User: The target is FMN-dependent NADH-azoreductase 2 from the Bacillus cereus group: MGLFSSLFGKKEENTKVEGNKKMSKVLFVKANDRPAEQAVSSKMYETFVSTYKEANPNTEITELDLFALDLPYYGNIAISGGYKRSQGMELTAEEEKAVATVDQYLNQFLEADKVVFAFPLWNFTVPAPLITYISYLSHTYLKLEKRLNIQLMAQKV

The starting design is a 63-residue minibinder: MKEKIEEEIKKDLEIIEKVIEKIKDSLSKDEMPYLVVYYKDKPVLRLGMRKNESGEVVPEISI

Predicted starting complex, target first:
């Protein structure tokens, strides 16, 4: 026993190495509709994911293939539904569905300890499904959108 | 927490090295691929591309 002290022993500056850490959650996000044989970012994704699984067989892994998902635009229905919920108001069926979709992806992202993105820049543009996915997160994580977009644009060669 | 993050980054860098070996013969000027590892509330680890002095596209790792 004694795990509570071991798991939470020191503050962040004195955090112990977690030798008894439970399975972590890792989220892989792919944003390319071309297969690995035709796109380097897809090959990077497949290689990283397969190697990661071999090295971390007990890790809970979730993979999102954004081009294979039906990601509705984050529009007024989701915004209105979120507002109504915050006010204790009743949502329409469309608002409930839209909010549930945003919540699903936001909570999945928040529960992950590590998120790995693989994507191309096409004509200096992030693929549209990735923009949509990030928009589900951005009202909570404006820093994430800036770090992904600004850093990638600043690092283009 | 510093030691935990450093160990995670080292492990992910080893995986990134394997990724680089798999893609190094496939790099071209026509594609700008990225792989980004986001650690919750921590620095990100990025694998991207740059051009060297000879104009060749080569991998670039940054934090």
């Amino acid at each position: 026993m004694g795990l509570f002290s071991s798991l939470f022993g020191k503050k962040e500056e004195n955090t112990k190495v977690e030798g008894n850490k439970k399975m972590s959650k890792v989220l892989f996000v792919k944003a390319n509709d071309r297969p690995a044989e035709q796109a380097v970012s897809s090959k990077m994704y497949e290689t990283f994911v397969s190697t990661y699984k071999e090295a971390n067989p007990n890790t809970e892994i979730t993979e999102l293939d954004l081009f294979a998902l039906d990601l509705p635009y984050y529009g007024n229905i989701a915004i209105s539904g979120g507002y109504k919920r915050s006010q204790g108001m009743e949502l329409t069926a469309e608002e409930e569905k839209a909010v549930a979709t945003v919540d699903q992806y936001l909570n999945q992202f928040l529960e992950a300890d590590k998120v790995v993105f693989a994507f191309p820049l096409w004509n200096f543009t992030v693929p549209a499904p990735l923009i949509t996915y990030i928009s589900y997160l951005s009202h909570t994580y404006l820093k994430l959108e800036k770090r992904l977009n600004i850093q990638l644009m600043a690092q283009k060669v | 927490m510093k030691e935990k993050i450093e160990e995670e980054i080292k492990k992910d860098l080893e995986i990134i090295e394997k990724v680089i070996e798999k893609i190094k013969d496939s790099l071209s000027k026509d594609e700008m691929p990225y792989l980004v590892v986001y650690y919750k509330d921590k620095p990100v680890l990025r694998l991207g591309m740059r051009k060297n002095e000879s104009g060749e596209v080569v991998p670039e790792i940054s934090i």

How does it sit on the target?

Advisor: Its first strand pairs backbone to backbone with the target strand running through V115, F117 and F119. Its first helix lies against target M44, T47 and F48, while binder E8 and D12 form salt bridges with target K114. The structures are computed, and every effect on binding is a model's judgment of the interface, not a measurement. Each variant is compared with the reference, the best design so far.

User: Binder K40 hydrogen-bonds to the backbone of target L110 and D113. What is your verdict on K40R: a help, a hindrance, or neither?

Advisor: Neither, by prediction, so the reference stays. Arginine keeps the L110 bond but loses the one to D113. Either long, positive side chain seems to suit this loop.

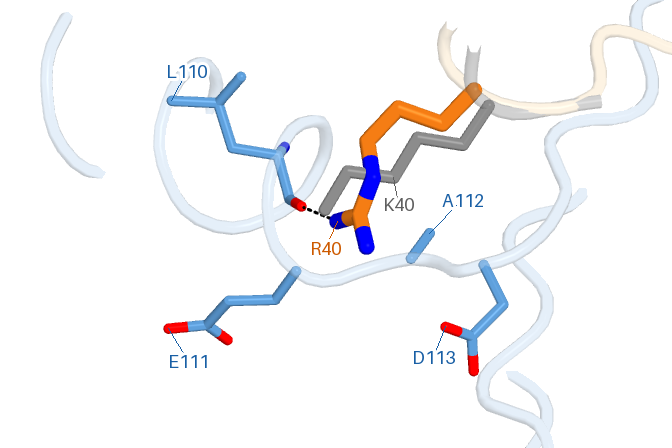
K40R near target L110 and D113, with the old side chain gray, the new one orange and target residues blue. The close-ups each come from a single predicted structure, whose polar contacts are dashed; the text follows the consensus of the predictions, so the two can differ.

User: Binder Y34 pairs with target F119 and rests against F119, L121 and L152. Does Y34M reduce binding?

Advisor: No, predicted binding holds, and the reference is unchanged. The pose shifts, and methionine keeps the pairing and the packing on target F119 and L121, though not L152. An aromatic ring appears dispensable here.

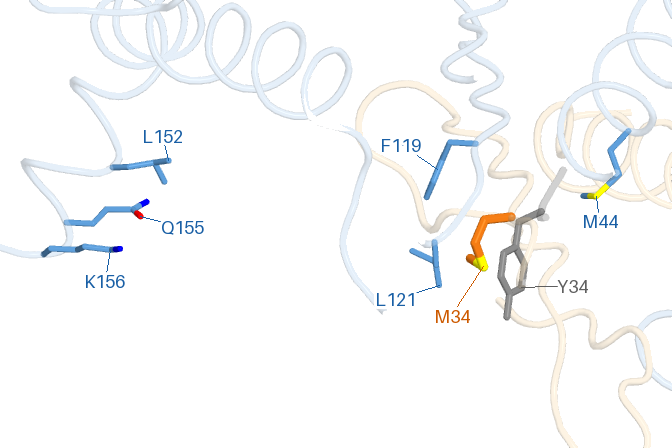
Y34M with target F119, L121 and L152.

User: Binder K2 has no lasting target contact, while L35 nestles against target M44, F48 and V116. Would K2L with L35Y help or hurt?

Advisor: Hurt, and badly, in the prediction. Tyrosine adds contact with target A118 and a hydrogen bond to the Y45 backbone, but the pose shifts and binder I23 leaves target V40 and K43. The ring may be too bulky, though K2L could contribute.

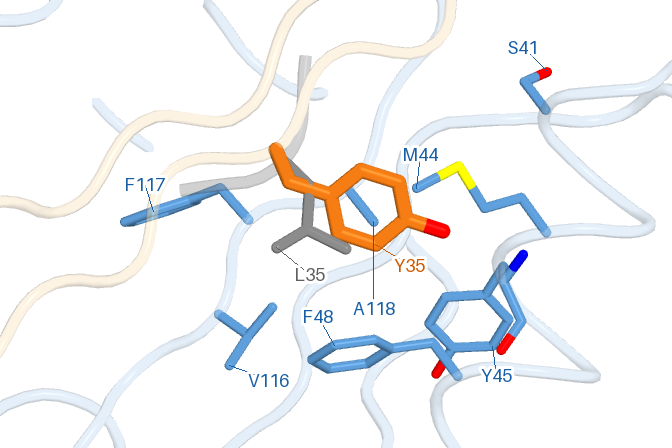
L35Y among target M44, Y45, F48, V116 and A118.

User: Binder V36 pairs with target F117 and touches F119. Is the V36Y variant predicted to bind more strongly?

Advisor: No, it appears comparable and is not kept. Tyrosine retains those contacts and also leans on target F117, so this position seems to have spare room.

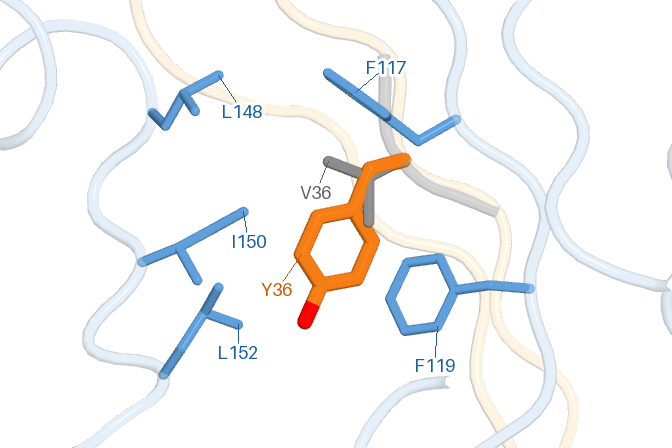
V36Y beside target F117 and F119.

User: Binder R50 makes no consistent target contact. Is binding preserved, improved or reduced following R50K?

Advisor: Preserved, as modelled, leaving the reference as it is. Lysine makes no lasting contact either and carries the same charge.

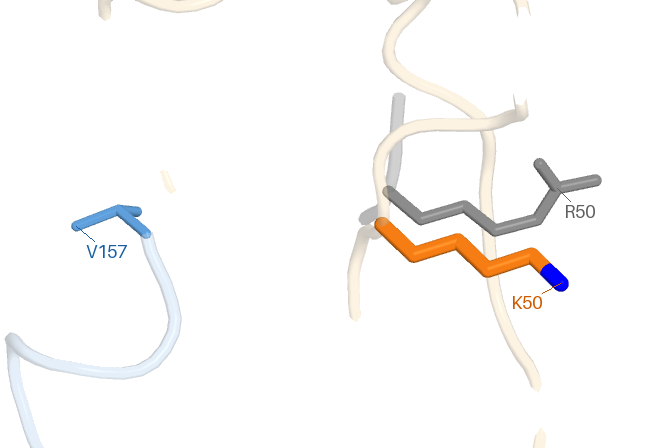
R50K with target V157.

User: Binder V19 touches target M44, T47 and F48. Binder Y38 pairs with target V115 and contacts F109, V115 and L144. Is the version with V19I and Y38M a better binder than the reference?

Advisor: Yes, it is predicted to be better, and it becomes the reference. Isoleucine keeps valine's partners, while methionine keeps the pairing and now lies against target F117, L144 and R147. Binder K18 also engages target T47 and T51. A fuller fit at 19 or a more flexible one at 38 could explain the gain, but neither substitution is isolated.

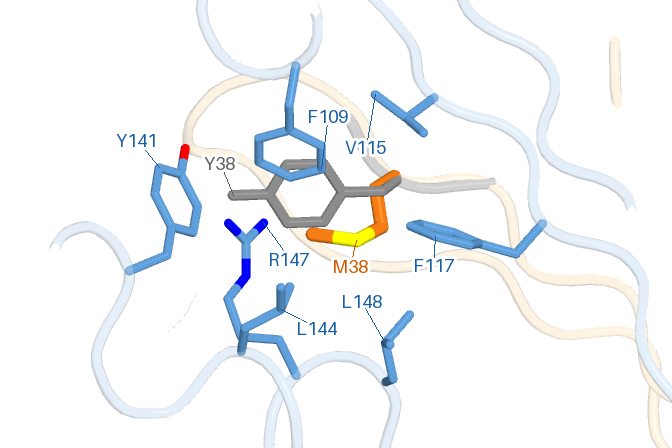
Y38M among target F109, V115, F117, L144 and R147.

User: Binder K18 now touches target T47 and hydrogen-bonds to T51, and L35 sits against target M44, F48 and V116. Your verdict on K18R with L35A?

Advisor: A large predicted hindrance. Arginine only grazes target T51 and E54, alanine no longer reaches V116, and binder I19 loses target M44. Alanine probably leaves a hydrophobic gap, though the lost hydrogen bond may matter too.

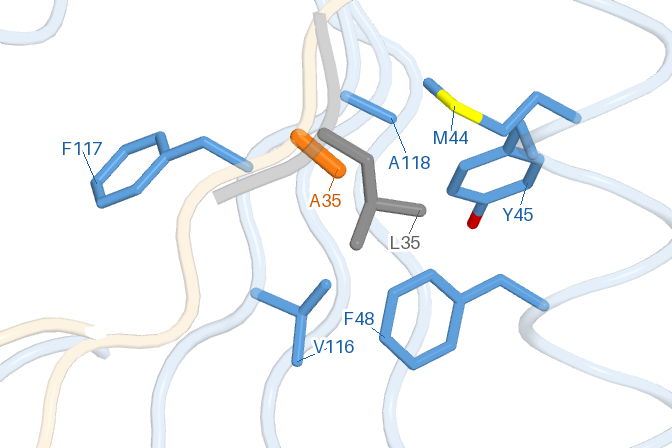
L35A with target M44, F48 and V116.

User: Binder L27 only brushes target V40, and E60 has no stable target contact. Does L27H with E60G reduce binding?

Advisor: Yes, it reduces predicted binding. Histidine still just brushes target V40 and glycine makes no lasting contact, so these contacts do not explain the drop. Glycine may loosen the binder's third strand, but the substitutions cannot be separated.

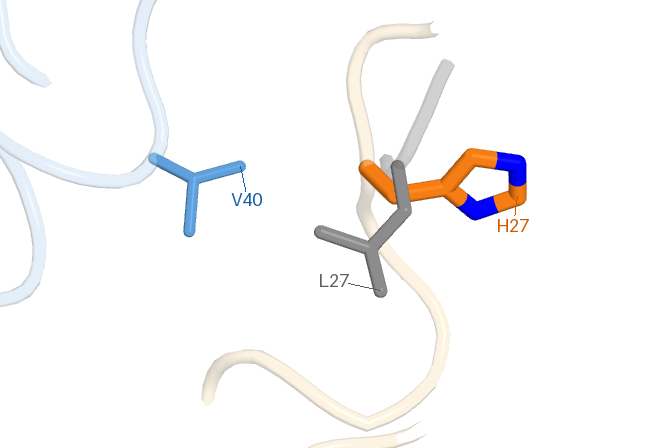
L27H near target V40.

User: Binder I23 lies against target V40, K43 and M44, while I63 has no regular partner on the target. Would I23V with I63V help or hurt?

Advisor: Neither, really, according to the model, so both isoleucines stay. Binder V23 reaches the same target residues and V63 stays free, suggesting that slightly smaller branched side chains suffice.

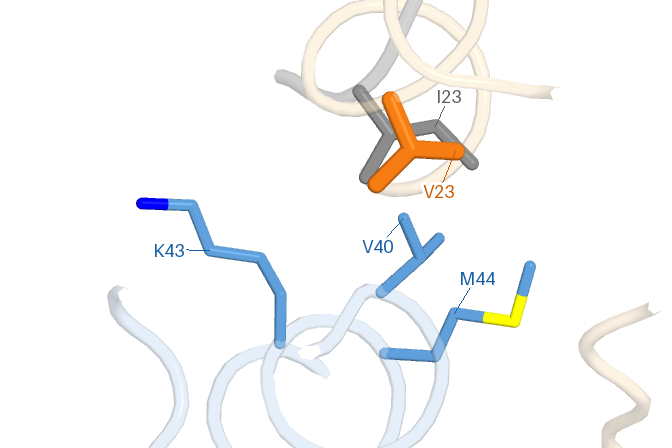
I23V with target V40, K43 and M44.

User: Binder M32 makes a backbone hydrogen bond with target L121. Is the M32I variant predicted to bind more strongly?

Advisor: Yes, it appears to, and it is the new reference. Isoleucine keeps that bond and adds packing on target V157. Neighbouring binder E31 trades target A39 and V40 for hydrogen bonds with N32 and W122. A branched, strand-favoring side chain may steady this end of the pairing.

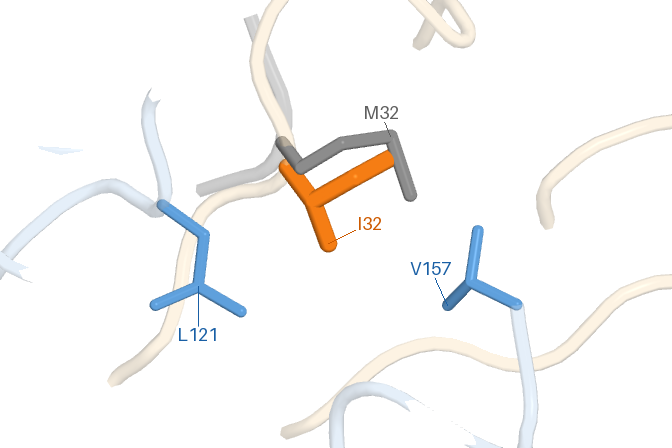
M32I with target L121 and V157.

User: Binder E3 has no persistent target contact. Is binding preserved, improved or reduced following E3R?

Advisor: Preserved in the prediction, and the reference stands. Arginine finds no lasting partner either, which probably explains why reversing the charge matters little.

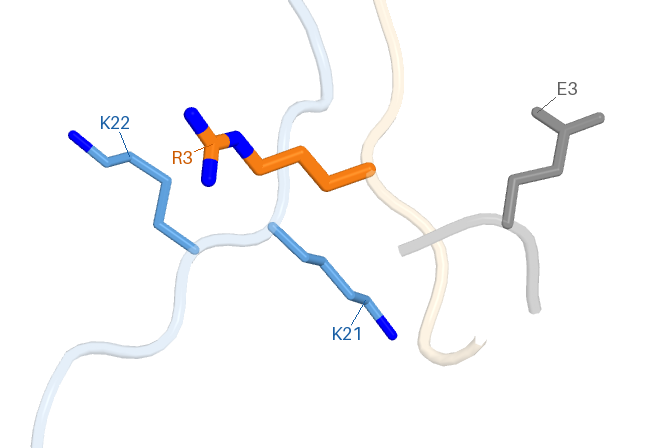
E3R with target K21 and K22, the old binder laid onto the new pose.

User: Binder P33 tucks against target V40, S41 and M44. Is the P33M version a better binder than the reference?

Advisor: No, it is predicted to be far poorer. Methionine touches the same residues, but binder K18 loses target T47 and T51, and binder D12 loses target F48. Proline's compact, rigid ring may set the geometry that seats the helix and strand together.

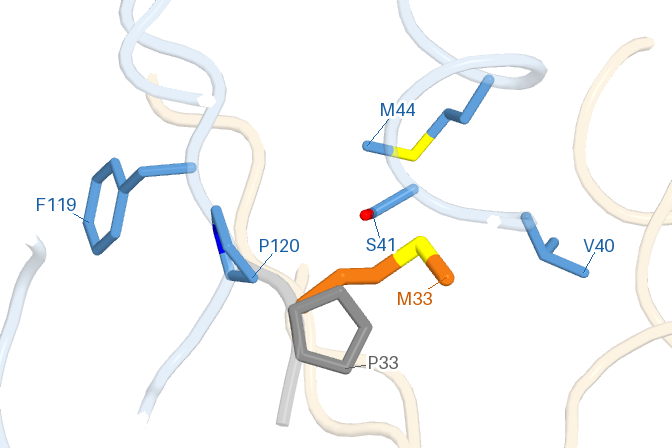
P33M against target V40, S41 and M44.

User: Binder Y34 pairs with target F119, now packs against F119, L121 and M153, and hydrogen-bonds to the backbone of M153 and A154. Your verdict on Y34K?

Advisor: A predicted hindrance. Lysine keeps target F119 and L121 but loses M153 and A154. Since methionine is tolerated in the starting design, the likelier problem is a charge in nonpolar surroundings, rather than the missing ring alone.

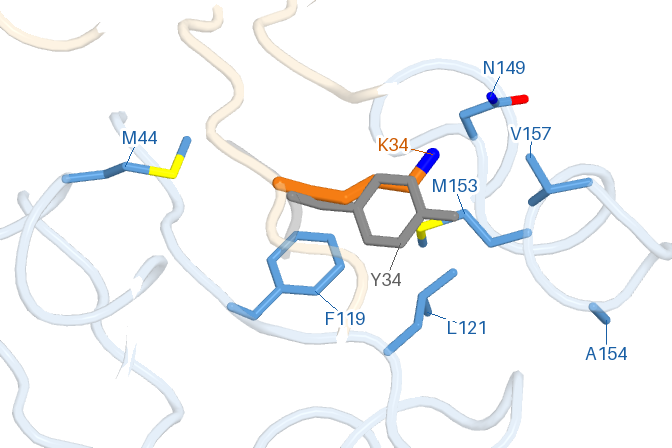
Y34K with target F119, L121, M153 and A154.

User: Binder V44 rests on target R147. Does V44Y reduce binding?

Advisor: Yes, predicted binding falls sharply. Tyrosine holds no steady target contact, binder I32 loses target V157, and binder Y34 loses its bond to target M153. The large ring may not fit where valine does, unsettling the surrounding interface.

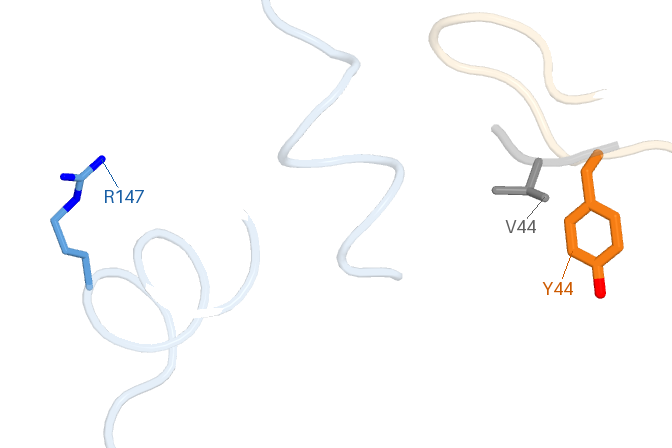
V44Y near target R147.

User: Binder I32 bonds to the backbone of target L121 and touches V157. Would I32A help or hurt?

Advisor: Hurt, the model predicts. Alanine keeps the backbone bond but loses target V157, and binder E31 loses target N32, R34 and P120. This fits the idea that isoleucine's branched bulk anchors the strand end.

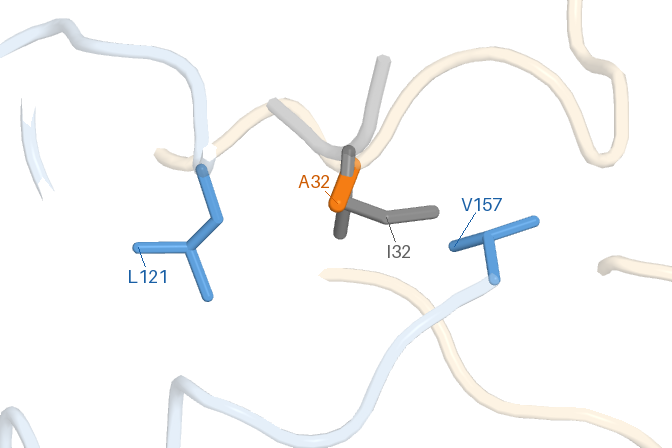
I32A with target L121 and V157.

User: Binder K42 has a backbone hydrogen bond to target R147 in the starting design. Is the K42G variant predicted to bind more strongly than the reference?

Advisor: Yes, it appears to, and it becomes the reference. Glycine makes only glancing contact with target R147, so new contacts do not explain the gain. It may ease the turn into the second strand or remove a positive charge near that arginine.

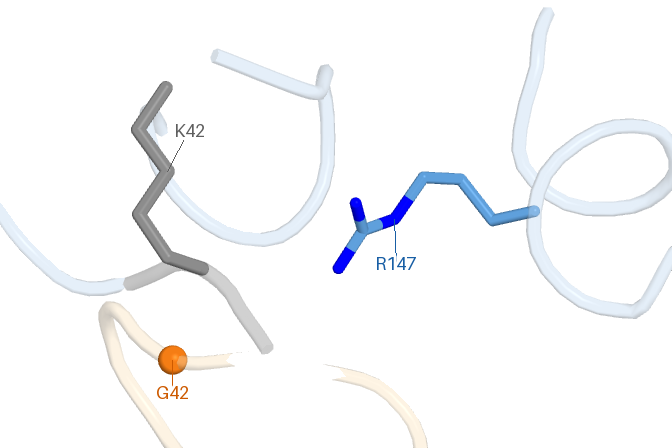
K42G beside target R147.

User: Which design is best overall?

Advisor: The one carrying V19I, M32I, Y38M and K42G, predicted with a confident interface to bind far better than the start: MKEKIEEEIKKDLEIIEKIIEKIKDSLSKDEIPYLVVMYKDGPVLRLGMRKNESGEVVPEISI

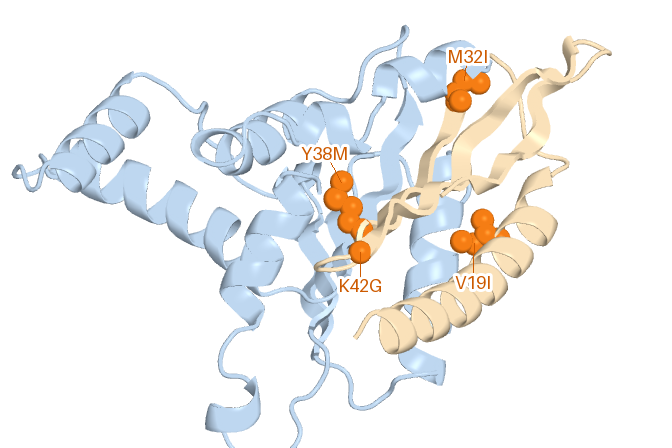
The final complex, with the target pale blue, the binder pale orange and side chains that differ from the start as orange spheres.

User: What does this target want from a binder?

Advisor: The predictions favor a strand whose positions 32, 34, 36 and 38 pair with target L121, F119, F117 and V115. They favor isoleucine at 32, proline at 33, and tyrosine or methionine at 34. Valine or tyrosine serves at 36, and methionine at 38 does well in company with isoleucine at 19.

Binder I15, I19, I23, L35 and V37 supply nonpolar cover for the patch around target M44, F48 and V116. Around it, binder E8 and D12 meet target K114, binder K18 bonds to target T51, and binder E31 meets target R34 and W122. Near target R147, the predictions favor glycine at binder 42 and valine at 44.

They disfavor alanine at 32, methionine at 33, lysine at 34 and tyrosine at 44. Making L35 much larger or smaller also looks risky, although both of those variants carry another substitution.